Biochemist: The target is a bacterial HIT domain-containing protein: MSDCLFCKFVAREIVPDVVAESEHSLAFRDINPQAPTHVLVVPKRHVENAGELAKASAEELADLVLLARAAARQDGLVDGYRLVFNTGAQAGQTVFHAHLHVLGGRTMEWPPG

The starting binder is an antibody Fv, numbered sequentially along each chain: VH: QVQLVQSGAEVKKPGASVKVSCKASGYTFTDYLINWMRQAPGQGLEWMGWINPKNGDSTYADKFQGRVTFTLDTSISTAYMELSRLRSDDTAVYYCARTRIVGKKKDEEKWGQGTLVTVSS VL: DVVMTQSPLSLPVTLGQPASISCRSSQSLLLQNEYNLLHWYLQKPGQSPQLLIYLASYRAWGVPDRFSGSGSGTDFTLKISRVEAEDVGVYYCMQLLQAPYTFGQGTKLEIK

Where do they meet?

Structural biologist: Mostly along the target's N-terminal helix and flanking loops, from Ser2 to Asp17, plus its Glu21, Ile31, Asn32 and Thr94 to Phe96. All the structures and binding effects here are computed, not measured.

Biochemist: What does heavy Val102Ile + Gly103Asp do?

Structural biologist: In CDR-H3, the valine rests on target Ile14 and pairs backbones with Val15, while the glycine grazes target Asp17 and Ile31. Predicted binding is essentially unchanged, so the parent sequence, our best so far, stays. Isoleucine reaches target Phe9 and aspartate meets target Ile31, without evident benefit.

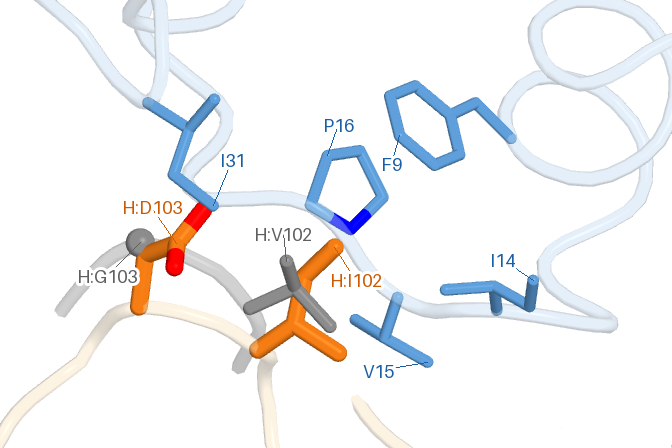
Heavy Val102Ile + Gly103Asp near target Phe9, Ile14 and Ile31, with old side chains gray, new ones orange and target residues blue. Each close-up shows one of several predicted models, with close polar atoms joined by dashes; the description keeps to bonds found in a majority of the models.

Biochemist: And heavy Lys104Asn + light Gln32Glu?

Structural biologist: The CDR-H3 lysine lies against target Asp17. The CDR-L1 glutamine touches target Cys4 and Val95 and hydrogen-bonds to the Leu5 backbone. The pair is computed to be unfavorable and is dropped. No reliable complex emerges. Added negative charge may suit this acidic site poorly, but neither mutation is isolated.

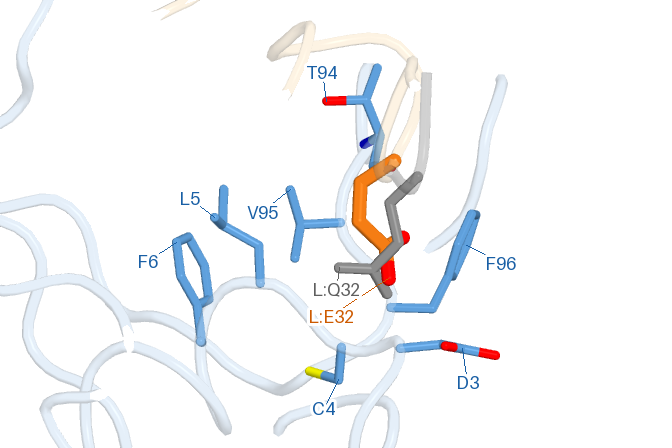
Light Gln32Glu near target Cys4, Leu5 and Val95.

Biochemist: What about light Leu31Ile?

Structural biologist: This CDR-L1 leucine covers target Asp3, Leu5 and Lys8. Predicted binding holds level, and the parent sequence stands. Isoleucine trades target Lys8 for Cys4. Light Tyr58 gains a hydrogen bond to target Asn32 as light Gln32 loses its own, so the changes may cancel.

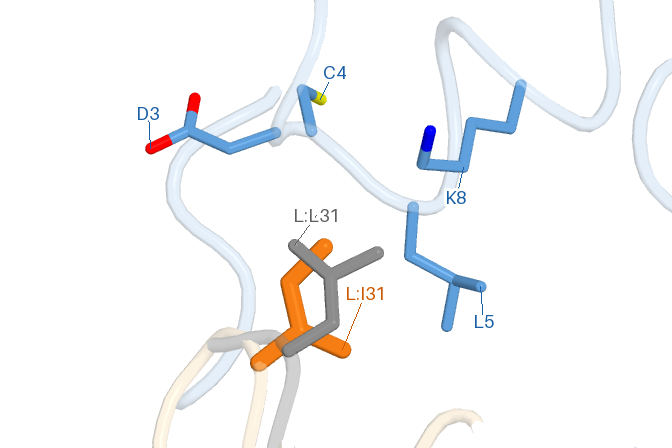
Light Leu31Ile beside target Asp3, Cys4, Leu5 and Lys8.

Biochemist: How does light Tyr101Val fare?

Structural biologist: The CDR-L3 tyrosine hydrogen-bonds to target Glu13. Predicted binding is about the same, and tyrosine stays. Valine makes no lasting contact, while light Tyr58 again bonds to target Asn32. The lost bond seems dispensable or compensated.

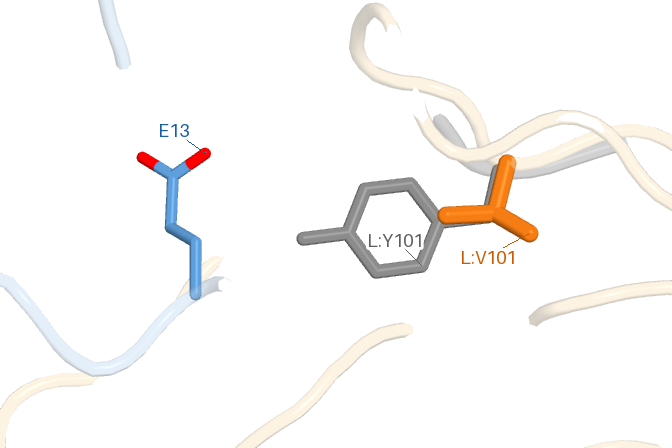
Light Tyr101Val with target Glu13.

Biochemist: What happens with heavy Ile101Gly + light Gln32Ile?

Structural biologist: The CDR-H3 isoleucine sits against target Pro16 and Asp17, and the glutamine bonds to the target's Leu5 backbone. Predicted binding is reduced, so neither is kept. The binder's placement is uncertain, but glycine could loosen the loop, and an isoleucine side chain cannot hydrogen-bond.

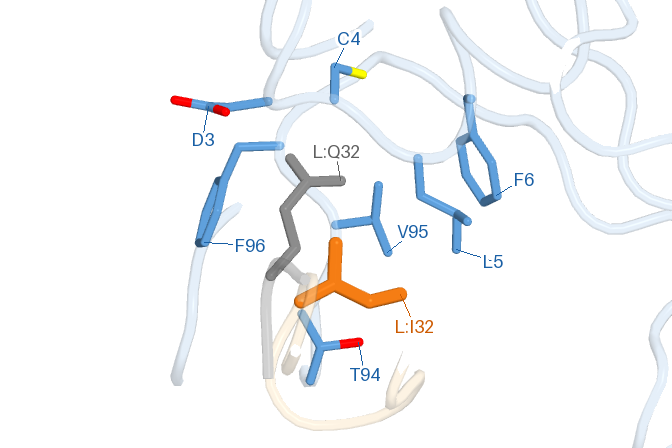
Light Gln32Ile, overlaid on the earlier pose, near target Cys4, Leu5 and Val95.

Biochemist: And heavy Asn52Tyr + light Leu31Ile + light Leu97Phe?

Structural biologist: The CDR-H2 asparagine only brushes target Ala11 and Arg12. Light Leu31 covers target Asp3, Leu5 and Lys8, and light Leu97, in CDR-L3, bonds through its backbone to that lysine. Predicted binding is improved, making this the parent sequence.

Tyrosine now lies against target Arg12, isoleucine adds target Cys4, and phenylalanine adds target Asp3 while keeping the backbone bond. Light Tyr35 and Tyr58 bond to target Asn32. Heavy Lys54 loses both its salt bridge to target Glu21 and its closeness to the like-charged Arg12, and light Tyr101 loses its hydrogen bond. Since the isoleucine alone is neutral, the larger aromatic surfaces may be what helps.

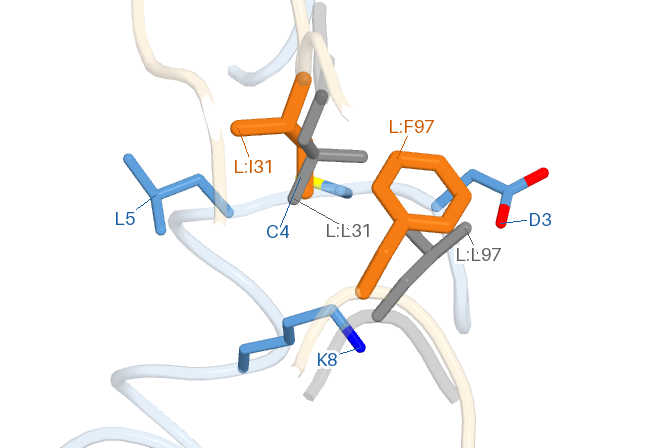
Light Leu31Ile + Leu97Phe with target Asp3, Cys4, Leu5 and Lys8.

Biochemist: What does heavy Arg100Tyr do?

Structural biologist: This CDR-H3 arginine hardly reaches target Val15. The step leaves predicted binding unchanged and is not adopted. Tyrosine is equally peripheral, which may explain that, although light Tyr35 loses its bond to target Asn32 and light Leu96 leaves target Ile14.

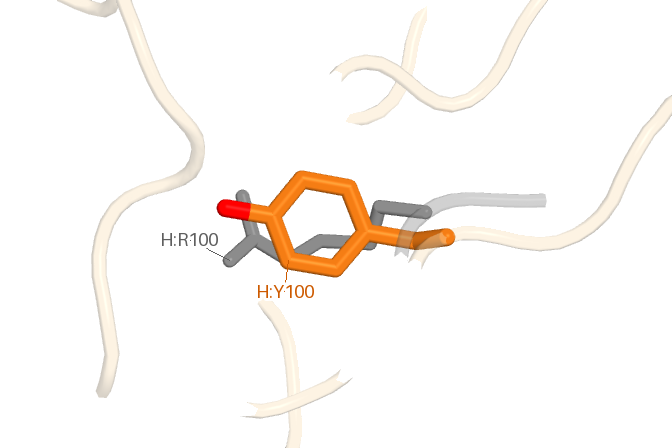
Heavy Arg100Tyr, with no target residue close enough to draw.

Biochemist: How about heavy Val102Ile + light Gln32Asp?

Structural biologist: The valine now touches target Ile14 and Ile31 and pairs backbones with Val15 and Asp17. The glutamine holds target Cys4, Leu5 and Val95. The combination is computed to be favorable, and both carry forward. Isoleucine keeps valine's contacts, while aspartate retains the target Leu5 bond and Val95 contact but loses Cys4. These contacts don't explain the gain, though negative charge is evidently tolerable here.

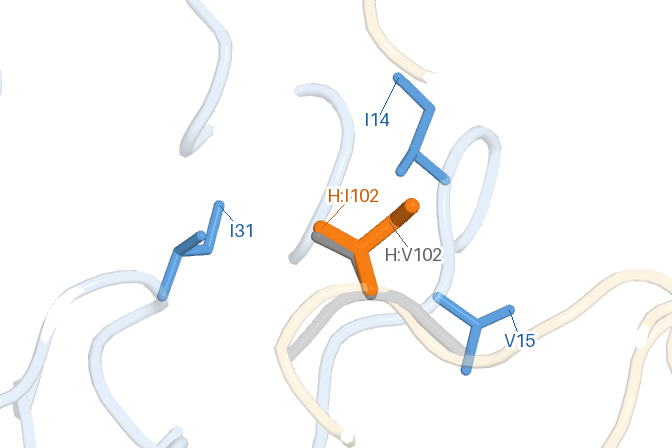
Heavy Val102Ile with target Ile14, Val15 and Ile31.

Biochemist: And heavy Ile101Ser + light Asp32Gln?

Structural biologist: The isoleucine lies along target Val15, Pro16 and Asp17, and the aspartate holds target Leu5 and Val95. Predicted binding improves, and the parent sequence takes both. Serine hydrogen-bonds to the target backbone at Val15 and Pro16, and the restored glutamine regains target Cys4. Heavy Tyr32 and Leu33 pick up target Val15 and Arg12, respectively, though heavy Lys54 nears that arginine again. Heavy Ile102 loses target Asp17 and Ile31, and light Tyr35 its hydrogen bond. A small hydroxyl may suit this exposed backbone, but the credit cannot be divided.

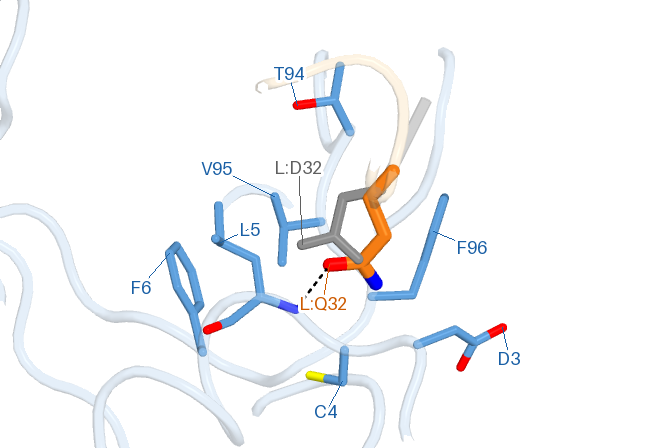
Light Asp32Gln near target Cys4, Leu5 and Val95.

Biochemist: What comes of heavy Lys54Asn + heavy Lys104Arg + light Ile31Trp?

Structural biologist: The lysines now form salt bridges to target Glu21 and Asp17, respectively, and the isoleucine fits against target Asp3, Cys4, Leu5 and Lys8. Predicted binding is sharply reduced, and the set is discarded. Without a dependable structure, I can only suggest that tryptophan crowds the helix or that disturbing the salt bridges is costly.

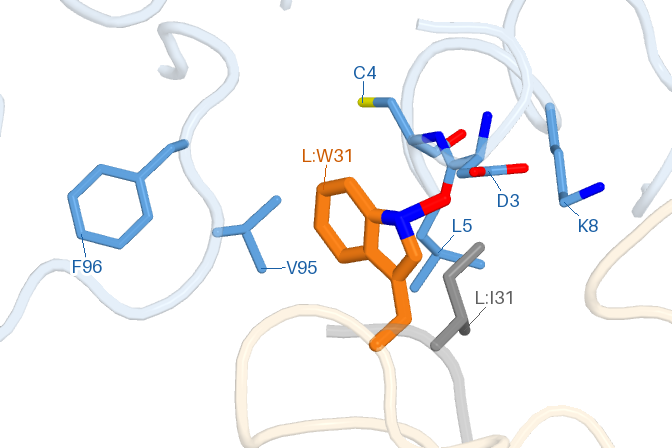
Light Ile31Trp near target Asp3, Cys4, Leu5 and Lys8.

Biochemist: And heavy Ile102Val + heavy Gly103Ser + light Leu37Gln?

Structural biologist: The isoleucine contacts target Phe9 and Ile14, the glycine skims target Val15 and Asp17, and the CDR-L1 leucine meets target Lys8 and Ile14. This is computed to be strongly unfavorable, so the parent sequence stays. The new contacts are unresolved. Valine serves in earlier designs, so I suspect a polar glutamine beside target Ile14, or the loss of glycine's flexibility.

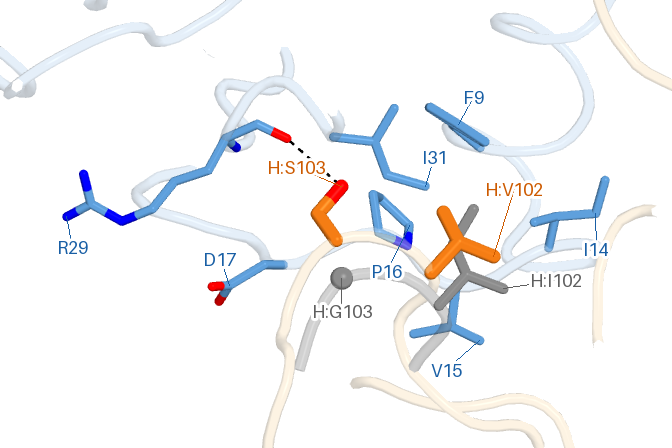
Heavy Ile102Val + Gly103Ser near target Phe9, Ile14, Val15 and Asp17.

Biochemist: What about heavy Asn55Arg?

Structural biologist: That CDR-H2 asparagine has no consistent target contact. There is little change in predicted binding, and the mutation is left behind. Arginine touches target Ala11 and bonds to its backbone, but ordering a long side chain may offset that gain.

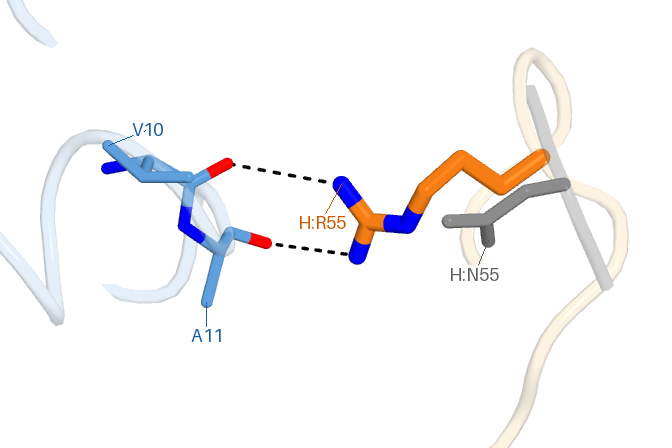
Heavy Asn55Arg beside target Val10 and Ala11.

Biochemist: How does light Tyr35Val do?

Structural biologist: This CDR-L1 tyrosine spans target Leu5 and Ile31. Predicted binding is effectively unchanged, so tyrosine remains. Valine keeps only the Leu5 contact, suggesting that the ring is not essential.

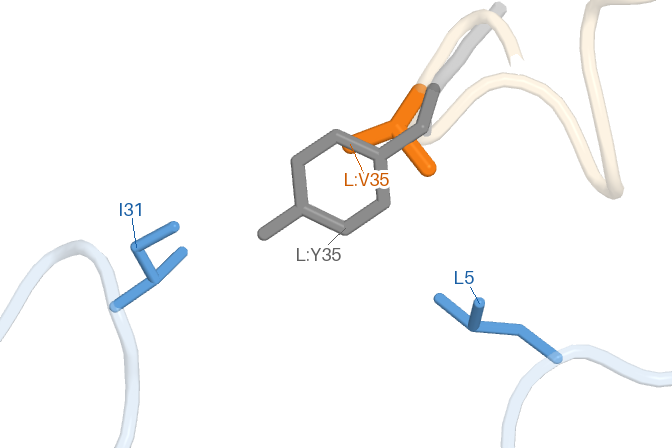
Light Tyr35Val with target Leu5 and Ile31.

Biochemist: And heavy Leu33Thr?

Structural biologist: The CDR-H1 leucine leans on target Arg12 and Glu13. With threonine, predicted binding is improved, and it joins the parent sequence. It hydrogen-bonds to the target's Arg12 backbone, and a small polar group plausibly suits this charged loop better. Heavy Ile102 regains target Ile31, light Tyr35 bonds to target Asn32, and light Tyr101 settles against target Glu13. Heavy Ser101 gives up its bond to target Val15, and light Glu34 its contact with target Leu5.

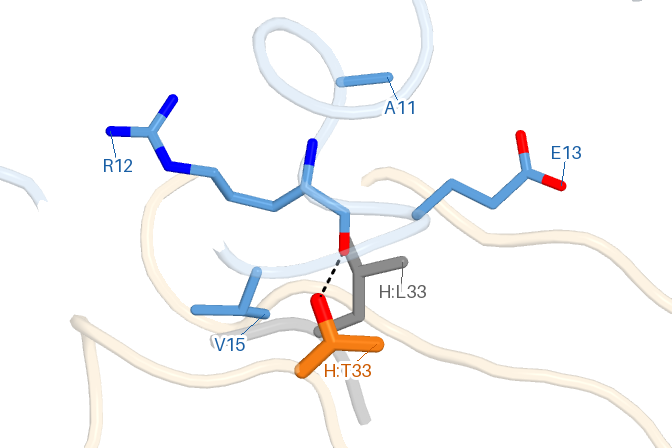
Heavy Leu33Thr near target Ala11, Arg12, Glu13 and Val15.

Biochemist: What does heavy Ile102Val + heavy Gly103Leu + light Gln32Phe do?

Structural biologist: The isoleucine nestles among target Phe9, Ile14 and Ile31, the glycine grazes target Asp17 and Ile31, and the glutamine holds target Cys4, Leu5 and Val95. Predicted binding is greatly reduced, and none is kept. No trustworthy arrangement results. Phenylalanine cannot supply glutamine's side-chain hydrogen bond, and either it or leucine may be too bulky.

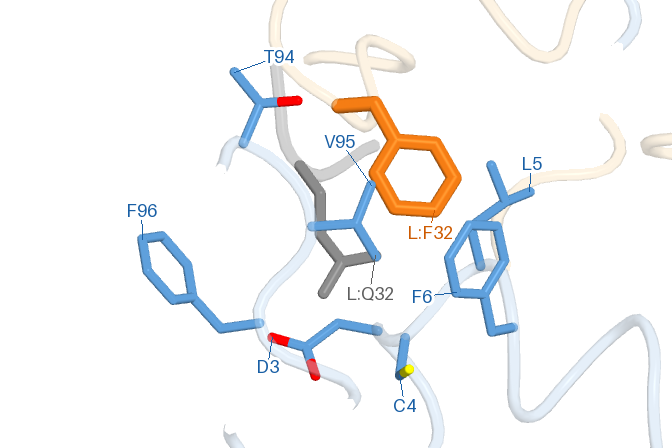
Light Gln32Phe, overlaid on the earlier pose, near target Cys4, Leu5 and Val95.

Biochemist: Which design is best overall?

Structural biologist: The one carrying heavy Leu33Thr + Asn52Tyr + Ile101Ser + Val102Ile and light Leu31Ile + Leu97Phe: VH: QVQLVQSGAEVKKPGASVKVSCKASGYTFTDYTINWMRQAPGQGLEWMGWIYPKNGDSTYADKFQGRVTFTLDTSISTAYMELSRLRSDDTAVYYCARTRSIGKKKDEEKWGQGTLVTVSS VL: DVVMTQSPLSLPVTLGQPASISCRSSQSLLIQNEYNLLHWYLQKPGQSPQLLIYLASYRAWGVPDRFSGSGSGTDFTLKISRVEAEDVGVYYCMQLFQAPYTFGQGTKLEIK

Its predicted binding is greatly improved over the start, with moderate confidence in the modelled interface.

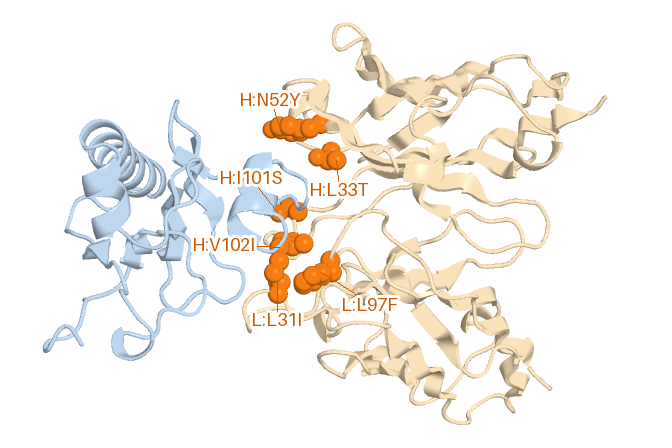
The final complex, with the target pale blue, the binder pale orange and side chains that differ from the start as orange spheres.

Biochemist: So what does this target want from a binder?

Structural biologist: The predictions favor aliphatic side chains on its hydrophobic patches: heavy Ile102, light Leu37 and light Leu96 around target Ile14, and light Ile31 against target Leu5. They favor polar groups that bond to exposed target backbone, namely heavy Thr33, heavy Ser101, and glutamine or aspartate at light 32. Aromatics at heavy 52 and light 97 appear helpful, though only tested together.

They argue against glutamate or hydrophobic residues at light 32, tryptophan at light 31 and glutamine at light 37, although each warning comes from combined mutations. Extra contacts at the rim, as from arginine at heavy 55, bring little predicted benefit.